# An antibody Fv against helicase IV

The target is helicase IV from Campylobacterales, possibly a single domain of it.

Target sequence: MGRELLCNENFINEIVKASEKSSKKEQKEDFREKFKAEYRTNDGHYVRSRAELVIANWLFTEGIAYAYEKKVPIKEDVYCDFYIPKGKIYIEFWGYVDDEAYIKRKEQKIELYKKYGLNLIEIDNDKIGNLDDYLPKELLKFGVSLNL

Starting heavy and light chains, each numbered sequentially: VH: DVQLQESGPSLVKPSQTLSLTCSVTGDSSSIGLLSWIRKFPGNRLEYMGYVAYGGSAIYNPSLKSRISITRDTSKNQYYLDLNSVTTEDTATYYCANDQGPYWGQGTLVTVSA VL: DIVLTQSPATLSVTPGNSVSLSCRASQSVSLNLHWYQQKSHESPRLLIKAADELESGIPSRFSGSGSGTDFTLSINSVETEDFGMYFCQQAAGYIVTFGGGTKLEIK

Co-folded model of the target and the binder:
């Protein structure tokens, strides 16, 4: 389930095709970021950061099926960090940032989730070290209870 | 075929900001996430945090109110700022790709009045 | 924080003999345990990734084993260039931690 995006053996071919789009500079930077998925999860696939590794492993340990870097099914071309089919929940991790351009993109993305009425859980630097206290409460808001 | 090199002052006074630069030469595409690690006298290693290519960062909670890790992709440079230093911040500072194996040679920063 | 405890703190060995270094984690890190060598005035050098994966360019006399909380670095037939500090590192958490190190020295 969560491995489908990473288990696409055509990943290199998809990168080459994406680089042919009209916005080559942005595609190069996105390509390099996606190309660096080197953090191996306990359920045997790869993610792009240590924060994502911790989230993926928490979900796996709690027995929650998820998809990694799933395209959000809306008009705009947007990917979530994680998607939980049970509850139709999207998860976004936000690192620490001083960059105004990053903050603007974050706000735009949050507004898209709101516009389409999608279930969103946000994880930031304050929450990432405390998922056991944070995520169960957030999941319950969208009808997902953990089997402890 | 990628090299990391730390640069910055070797002496900083208490209460000031320690500022270091990590310069990347060679195939910078193999770096991934860039982290800072420091080694205290007595051989204790401490992971300080990382910055991702897109500019988002994660910091060790022990440093979170004092630390900033940033990057300039046009210069292939990464920066560490550590505010309000004390003598306890005296250490050798390394930049490294977060998963390894690339490490800079390290730079000793002494915090002394 | 995940605490890594390395033992022994110092290990004296005659070249040609074999040794094992221990690293114990305060909680499970699964296979996310790496081993580094650091010689005086040098940067850490990655030896073993993911508990037992030998890094490219590292001599085959180095090997790693273990999972969960108990990990071992083994060096078959220690050579003079092997003396120095050895650190284990867990990379399971969002913050990496290191063990206190084992100093390998000539007997």
């Amino acid at each position: 389930m969560g491995r489908e995006l990473l288990c696409n053996e055509n990943f290199i071919n998809e990168i080459v095709k994406a680089s042919e789009k009209s916005s080559k500079k942005e595609q190069k930077e996105d390509f390099r970021e996606k190309f660096k998925a080197e953090y191996r999860t306990n359920d045997g696939h790869y993610v792009r950061s240590r924060a994502e590794l911790v989230i993926a492993n928490w979900l796996f340990t709690e027995g929650i099926a998820y998809a990694y870097e799933k395209k959000v099914p809306i008009k705009e071309d947007v990917y979530c960090d994680f998607y939980i089919p049970k509850g139709k929940i999207y998860i976004e991790f936000w690192g620490y940032v001083d960059d105004e351009a990053y903050i603007k993109r974050k706000e735009q993305k949050i507004e898209l989730y709101k516009k389409y009425g999608l279930n969103l859980i946000e994880i930031d630097n304050d929450k990432i070290g405390n998922l056991d206290d944070y995520l169960p409460k957030e999941l319950l808001k969208f009808g997902v209870s953990l089997n402890l | 075929d990628v090299q990391l090199q730390e640069s910055g002052p070797s002496l900083v006074k208490p209460s000031q900001t320690l500022s270091l630069t990590c310069s990347v030469t060679g195939d910078s595409s193999s770096i991934g996430l860039l982290s800072w690690i420091r080694k205290f006298p007595g051989n204790r290693l401490e992971y300080m945090g990382y910055v991702a290519y897109g500019g988002s960062a994660i910091y060790n909670p022990s440093l979170k109110s004092r630390i900033s890790i940033t990057r300039d992709t046009s210069k292939n440079q990464y920066y560490l700022d550590l505010n309000s230093v004390t003598t306890e911040d005296t250490a050798t500072y390394y930049c490294a790709n977060d998963q390894g194996p690339y490490w800079g040679q390290g730079t000793l920063v002494t915090v002394s009045a | 924080d995940i605490v890594l405890t390395q033992s022994p703190a110092t290990l004296s060995v005659t070249p040609g003999n074999s040794v094992s270094l221990s690293c114990r984690a305060s909680q499970s890190v699964s296979l996310n345990l790496h081993w580094y060598q650091q010689k005086s005035h040098e940067s850490p050098r990655l030896l073993i990734k993911a508990a037992d994966e030998l890094e490219s360019g590292i001599p085959s006399r180095f090997s790693g084993s273990g999972s969960g909380t108990d990990f071992t670095l083994s060096i078959n037939s220690v050579e003079t260039e092997d003396f120095g500090m050895y650190f284990c590192q867990q990379a399971a958490g969002y913050i990496v931690t290191f063990g206190g190190g084992t100093k390998l020295e000539i007997k």

All structures and outcomes here come from computational prediction, and none has been measured in an experiment.

## Trial 1: heavy serine 29 to phenylalanine, heavy glycine 54 to leucine, light isoleucine 95 to phenylalanine

With these mutations in CDR-H1, CDR-H2 and CDR-L3, the variant is expected to be a much weaker binder than the starting design. Originally, heavy Ser29 has no stable contact, heavy Gly54 grazes target Tyr102, and light Ile95 grazes target Arg50. The variant cannot be placed reliably on the target, and such marginal contacts do not explain why.

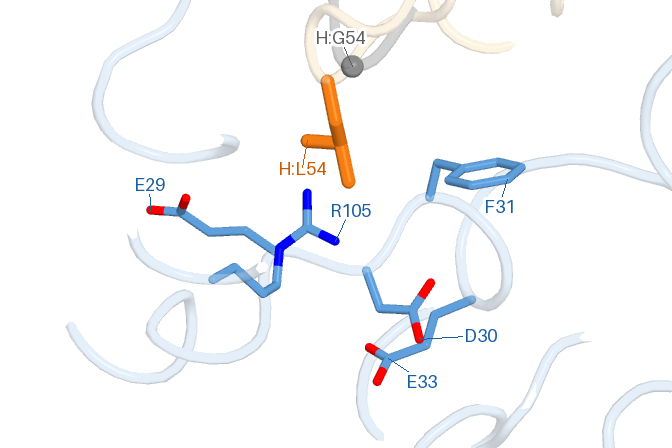
Heavy glycine 54 to leucine, with the old side chain gray, the new one orange, and target residues including Phe31, Glu33 and Arg105 blue. In every panel, a dashed line is a polar contact in that particular model; the text goes by what most predictions agree on, which may be fewer bonds.

## Trial 2: light serine 28 to phenylalanine, light tyrosine 94 to lysine

A much weaker binder is expected from this pair. Light Ser28 makes no lasting contact, whereas light Tyr94, in CDR-L3, rests against target Val54, Ile128 and Gly129. No dependable pose emerges. A charged lysine plausibly suits that nonpolar patch poorly, although the two mutations cannot be separated.

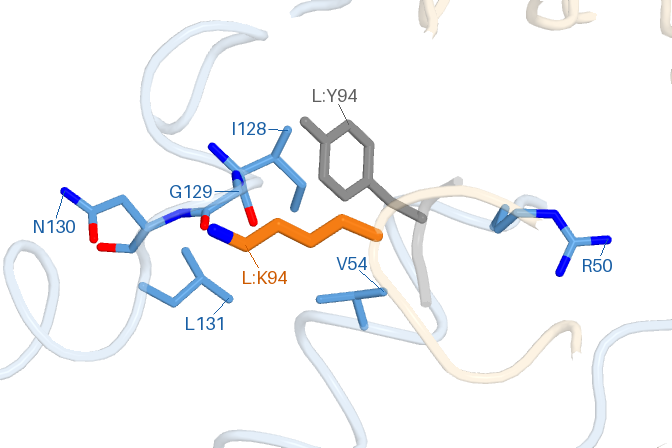
Light tyrosine 94 to lysine, overlaid on the earlier pose near target Val54, Ile128 and Gly129.

## Trial 3: heavy tyrosine 50 to isoleucine, light leucine 31 to isoleucine

This variant is expected to be a far weaker binder. Heavy Tyr50, in CDR-H2, lies against target Arg50 and hydrogen-bonds to the backbone of target Ala51, while light Leu31 has no consistent partner. Isoleucine cannot supply a side-chain hydrogen bond, but the variant's placement is too uncertain to establish a cause.

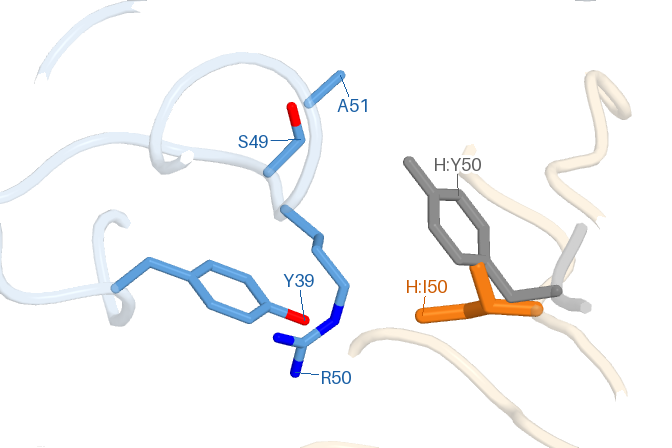
Heavy tyrosine 50 to isoleucine, with target Tyr39, Ser49, Arg50 and Ala51.

## Trial 4: heavy tyrosine 50 to methionine, heavy glycine 55 to arginine

These CDR-H2 mutations are expected to give a much weaker binder, so the starting design remains the running best. Methionine removes the ring beside target Arg50, and arginine adds bulk and charge where heavy Gly55 skims target Tyr96 and Val97. Either could contribute, and the model offers no trustworthy arrangement to distinguish them.

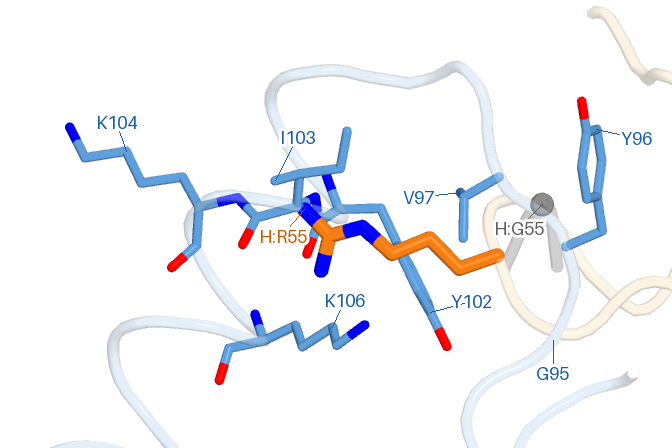
Heavy glycine 55 to arginine, overlaid on the earlier pose near target Gly95, Tyr96 and Val97.

## Trial 5: heavy serine 30 to threonine, heavy leucine 33 to glycine

This CDR-H1 variant is expected to be a stronger binder and becomes the running best. Heavy Thr30 meets target Phe35, where serine had no stable contact, while heavy Gly33 gives up leucine's packing against target Ser49.

The pose shifts. Heavy Gly54 and Ser56 form backbone hydrogen bonds with target Val97 and Gly95, and heavy Tyr47 bonds to target Arg50. The bonds from heavy Tyr50 and Ala57 to target Ala51 and Tyr96 disappear. Threonine's extra methyl group, the room left by leucine, or both may favor this seating.

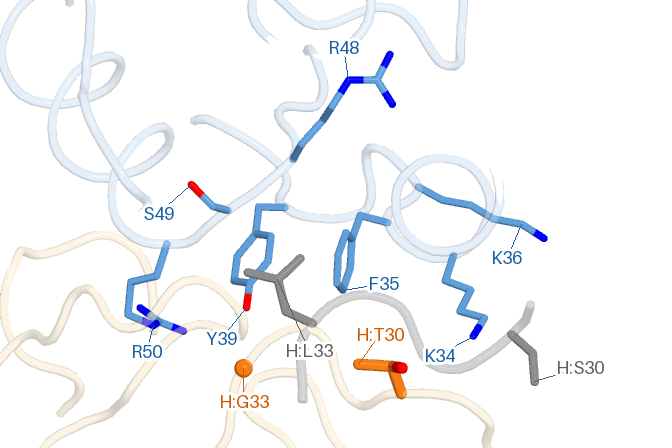
Heavy leucine 33 to glycine and serine 30 to threonine, with target Phe35, Tyr39 and Ser49.

## Trial 6: heavy tyrosine 53 to tryptophan, heavy glycine 55 to phenylalanine

Enlarging these CDR-H2 residues is expected to produce a much weaker binder than the running best. Heavy Tyr53 touches target Phe35 and Tyr96, but tryptophan retains only Phe35. Heavy Phe55 replaces glycine's glancing contacts with packing against target Phe35, Ser49, Phe93 and Gly95, while light Leu31 loses target Arg40. The added bulk may disturb the surrounding fit more than its new contacts repay.

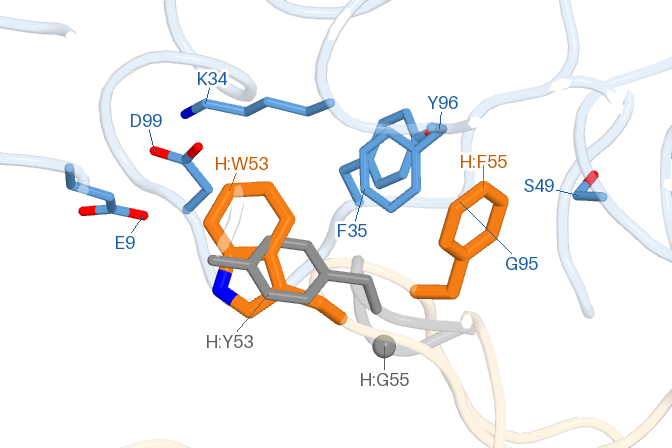
Heavy tyrosine 53 to tryptophan and glycine 55 to phenylalanine, with target Phe35, Ser49, Gly95 and Tyr96.

## Trial 7: light serine 30 to glycine, light tyrosine 94 to proline

The result is expected to be a weaker binder. Light Ser30, in CDR-L1, packs against target Asn42 and hydrogen-bonds to its backbone, whereas glycine, lacking a hydroxyl, hardly reaches it. Light Pro94 still meets target Val54 and Gly129, but heavy Tyr47, Ile58 and Gln99 lose interactions with target Arg50. The cost may therefore be both local and indirect.

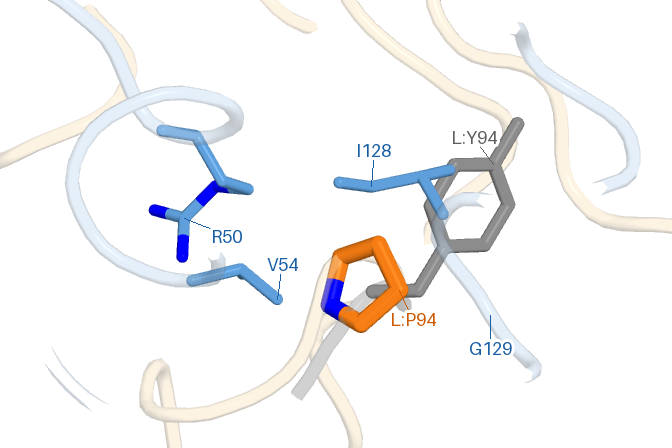
Light tyrosine 94 to proline near target Arg50, Val54 and Gly129, with the old binder overlaid on the new pose.

## Trial 8: heavy serine 56 to isoleucine, light serine 30 to lysine, light alanine 92 to leucine

Together, these mutations are expected to make a far weaker binder. In the running best, heavy Ser56 sits against target Phe93 and Gly95, light Ser30 bonds to target Asn42, and the backbone of light Ala92 bonds to target Asn57. All three side chains grow and no reliable complex is predicted, leaving the responsible mutation unidentified.

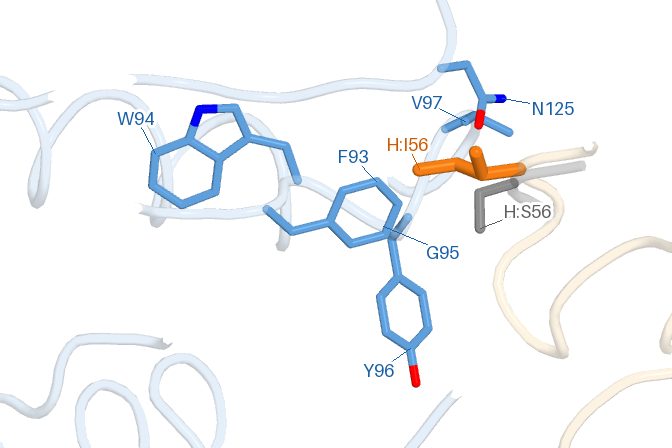
Heavy serine 56 to isoleucine, overlaid on the earlier pose near target Phe93, Gly95 and Val97.

## Trial 9: heavy serine 56 to asparagine, light serine 30 to glutamate

A weaker binder is expected here. Heavy Asn56 stays against target Gly95 but loses serine's backbone bond to it and the packing against target Phe93. Light Glu30 hydrogen-bonds to target Asn42 without serine's packing. The pose shifts, restoring the bond from heavy Ala57 to target Tyr96 but breaking a salt bridge between heavy framework Arg71 and target Asp98. These larger polar side chains may fit less snugly.

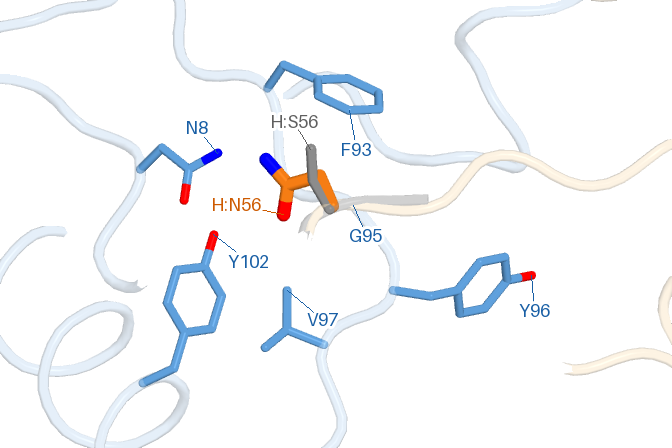
Heavy serine 56 to asparagine near target Phe93, Gly95 and Tyr96, with the old binder overlaid on the new pose.

## Trial 10: heavy glycine 55 to alanine, light asparagine 32 to histidine

This variant is expected to be a comparable binder, and the running best stands. Light Asn32, in CDR-L1, bonds to the backbone of target Arg40, whereas histidine bonds to target Asn42 and Asn57 and leans on Leu53. Heavy Ala55, like glycine, makes only faint contact. As the pose shifts, heavy Gly54 and Ser56 lose their backbone bonds and heavy Ala57 regains its bond to target Tyr96, so gains and losses may cancel.

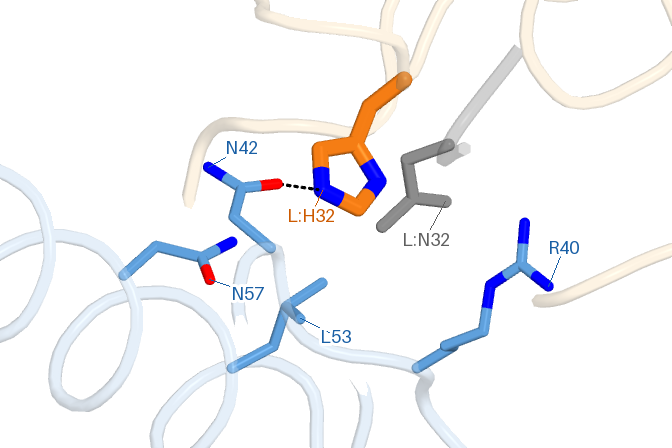
Light asparagine 32 to histidine, with target Arg40, Asn42, Leu53 and Asn57.

## Trial 11: heavy tyrosine 50 to asparagine, light alanine 50 to glutamine

The pair is expected to yield a stronger binder, and both mutations enter the running best. Heavy Asn50 only brushes target Arg50, where tyrosine packed. Light Gln50, in CDR-L2, just reaches target Arg40, where alanine had no stable contact.

These slight contacts do not explain the gain, which may come from a shift in pose. Heavy Ala57 and Tyr59 engage target Tyr96 and heavy Ile58 meets target Phe93, while heavy Tyr47, Gly54 and Ser56 lose hydrogen bonds. The ring at heavy position 50 is evidently dispensable in this setting.

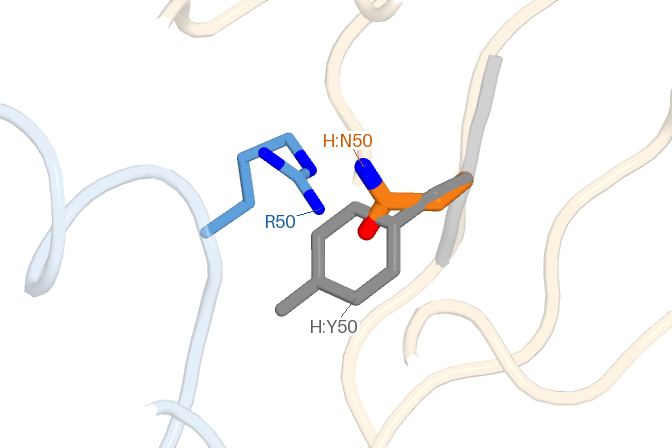
Heavy tyrosine 50 to asparagine beside target Arg50, with the old binder overlaid on the new pose.

## Trial 12: heavy tyrosine 59 to methionine, heavy aspartate 98 to tryptophan, light asparagine 32 to glutamate

Against the new running best, this is expected to be a much weaker binder. Heavy Asp98, in CDR-H3, forms a salt bridge with target Arg50 and a hydrogen bond with target Tyr39. Heavy Tyr59 rests on target Tyr96, and light Asn32 grazes target Asn42 and Asn57. The variant has no well-defined pose. Exchanging a compact carboxylate for a bulky indole is a plausible cause, though it is not tested alone.

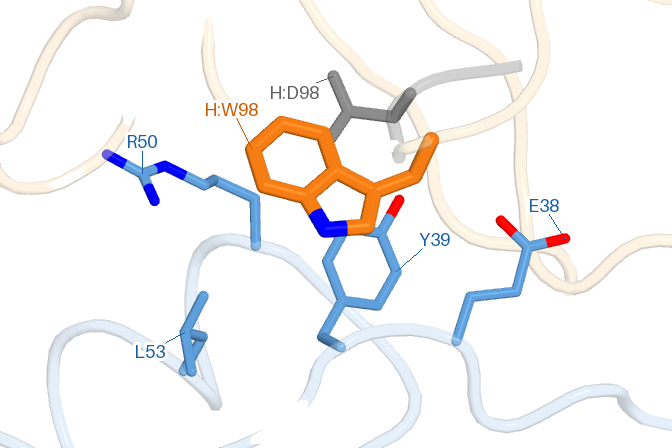
Heavy aspartate 98 to tryptophan, with target Glu38, Tyr39, Arg50 and Leu53.

## Trial 13: heavy tyrosine 59 to glutamate, light asparagine 32 to leucine

Again a much weaker binder is expected. Glutamate replaces the CDR-H2 ring against target Tyr96 with a charge, and leucine puts a nonpolar group at a position near target Asn42 and Asn57. Either mismatch might matter, but the new contacts cannot be modelled with confidence.

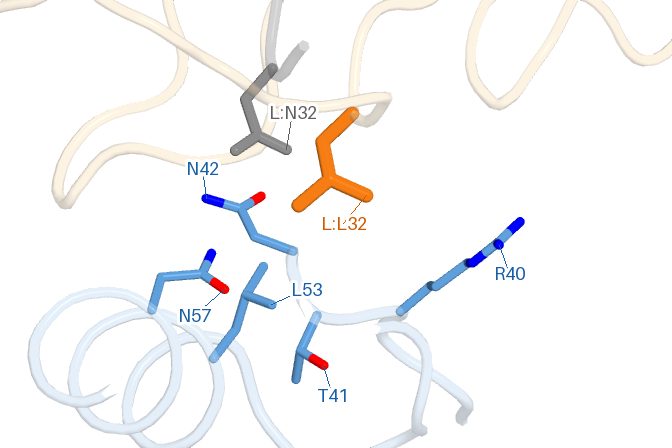
Light asparagine 32 to leucine, with target Arg40, Asn42, Leu53 and Asn57.

## Trial 14: heavy glycine 32 to aspartate, heavy serine 56 to isoleucine, light glycine 93 to phenylalanine

This combination is expected to be a stronger binder, and all three mutations are kept. Heavy Gly32, in CDR-H1, only skimmed target Lys36 and Glu38, whereas aspartate packs against target Phe35 and Tyr39 and hydrogen-bonds to the latter. Heavy Ile56 extends serine's contact with target Gly95 to Phe93, Val97 and Asn125, a partly nonpolar surface that plausibly suits a branched hydrocarbon. Light Phe93 preserves the backbone bond to target Arg50 and adds packing against target Asn57.

The pose shifts again. Heavy Tyr53 takes over target Tyr96 from heavy Ala57 and Tyr59, and heavy Gly54 and Arg71 regain target Val97 and Asp98. No single mutation can take the credit. Heavy Ile56 also appears in trial 8, so its partners or background apparently matter.

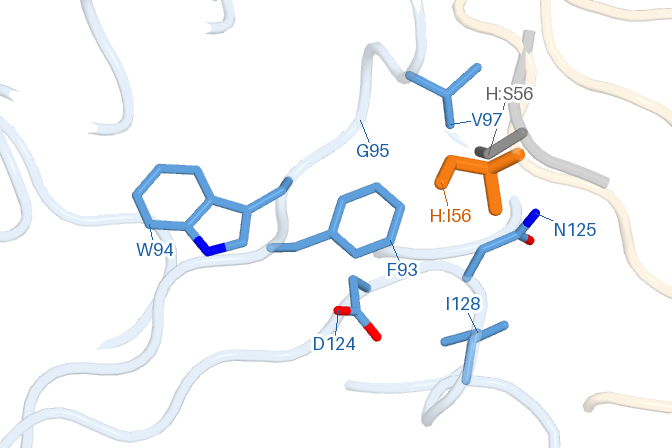
Heavy serine 56 to isoleucine near target Phe93, Gly95, Val97 and Asn125, with the old binder overlaid on the new pose.

## The resulting design

The trial 14 design is the best overall. Its interface is confidently predicted, and it is expected to be a much stronger binder than the start. It carries heavy Thr30, Asp32, Gly33, Asn50 and Ile56, with light Gln50 and Phe93.

Final sequences: VH: DVQLQESGPSLVKPSQTLSLTCSVTGDSSTIDGLSWIRKFPGNRLEYMGNVAYGGIAIYNPSLKSRISITRDTSKNQYYLDLNSVTTEDTATYYCANDQGPYWGQGTLVTVSA VL: DIVLTQSPATLSVTPGNSVSLSCRASQSVSLNLHWYQQKSHESPRLLIKQADELESGIPSRFSGSGSGTDFTLSINSVETEDFGMYFCQQAAFYIVTFGGGTKLEIK

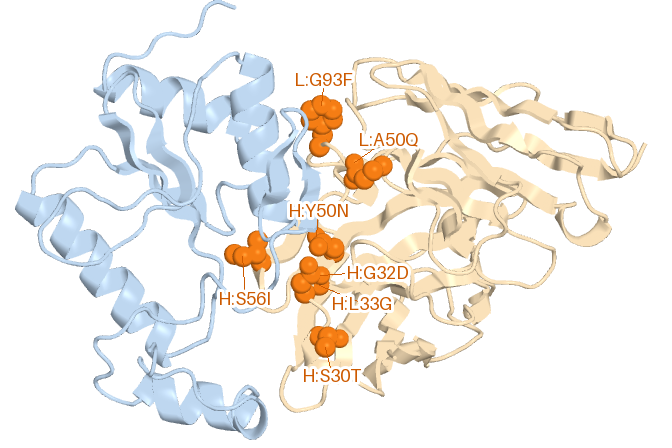
The whole final complex, with the target pale blue, the binder pale orange, and side chains that differ from the start as orange spheres.

## What this target wants from a binder

On the heavy chain, the predictions favor hydrogen-bonding side chains, Asp32 and Asp98, beside target Tyr39, and an aromatic Tyr53 against target Lys34, Phe35 and Tyr96. Branched, nonpolar heavy Ile56 covers the surface around target Gly95, flanked by backbone bonds from heavy Gly54 and Ala57. Positively charged heavy Arg71 pairs with target Asp98.

On the light chain, they favor a small hydroxyl at Ser30 for target Asn42, packing from Leu31 and Gln50 against target Arg40, and the ring of Tyr94 over target Val54, Ile128 and Gly129. Light residues 91 to 94 hold target Arg50 and Asn57 through backbone bonds, so that loop's shape probably matters.

The predictions disfavor variants with bulk at heavy position 55, or with replacements for heavy Tyr53, Tyr59 or Asp98, or light Ser30 or Tyr94. Because every trial combines mutations and the pose often moves, each of these preferences remains an inference.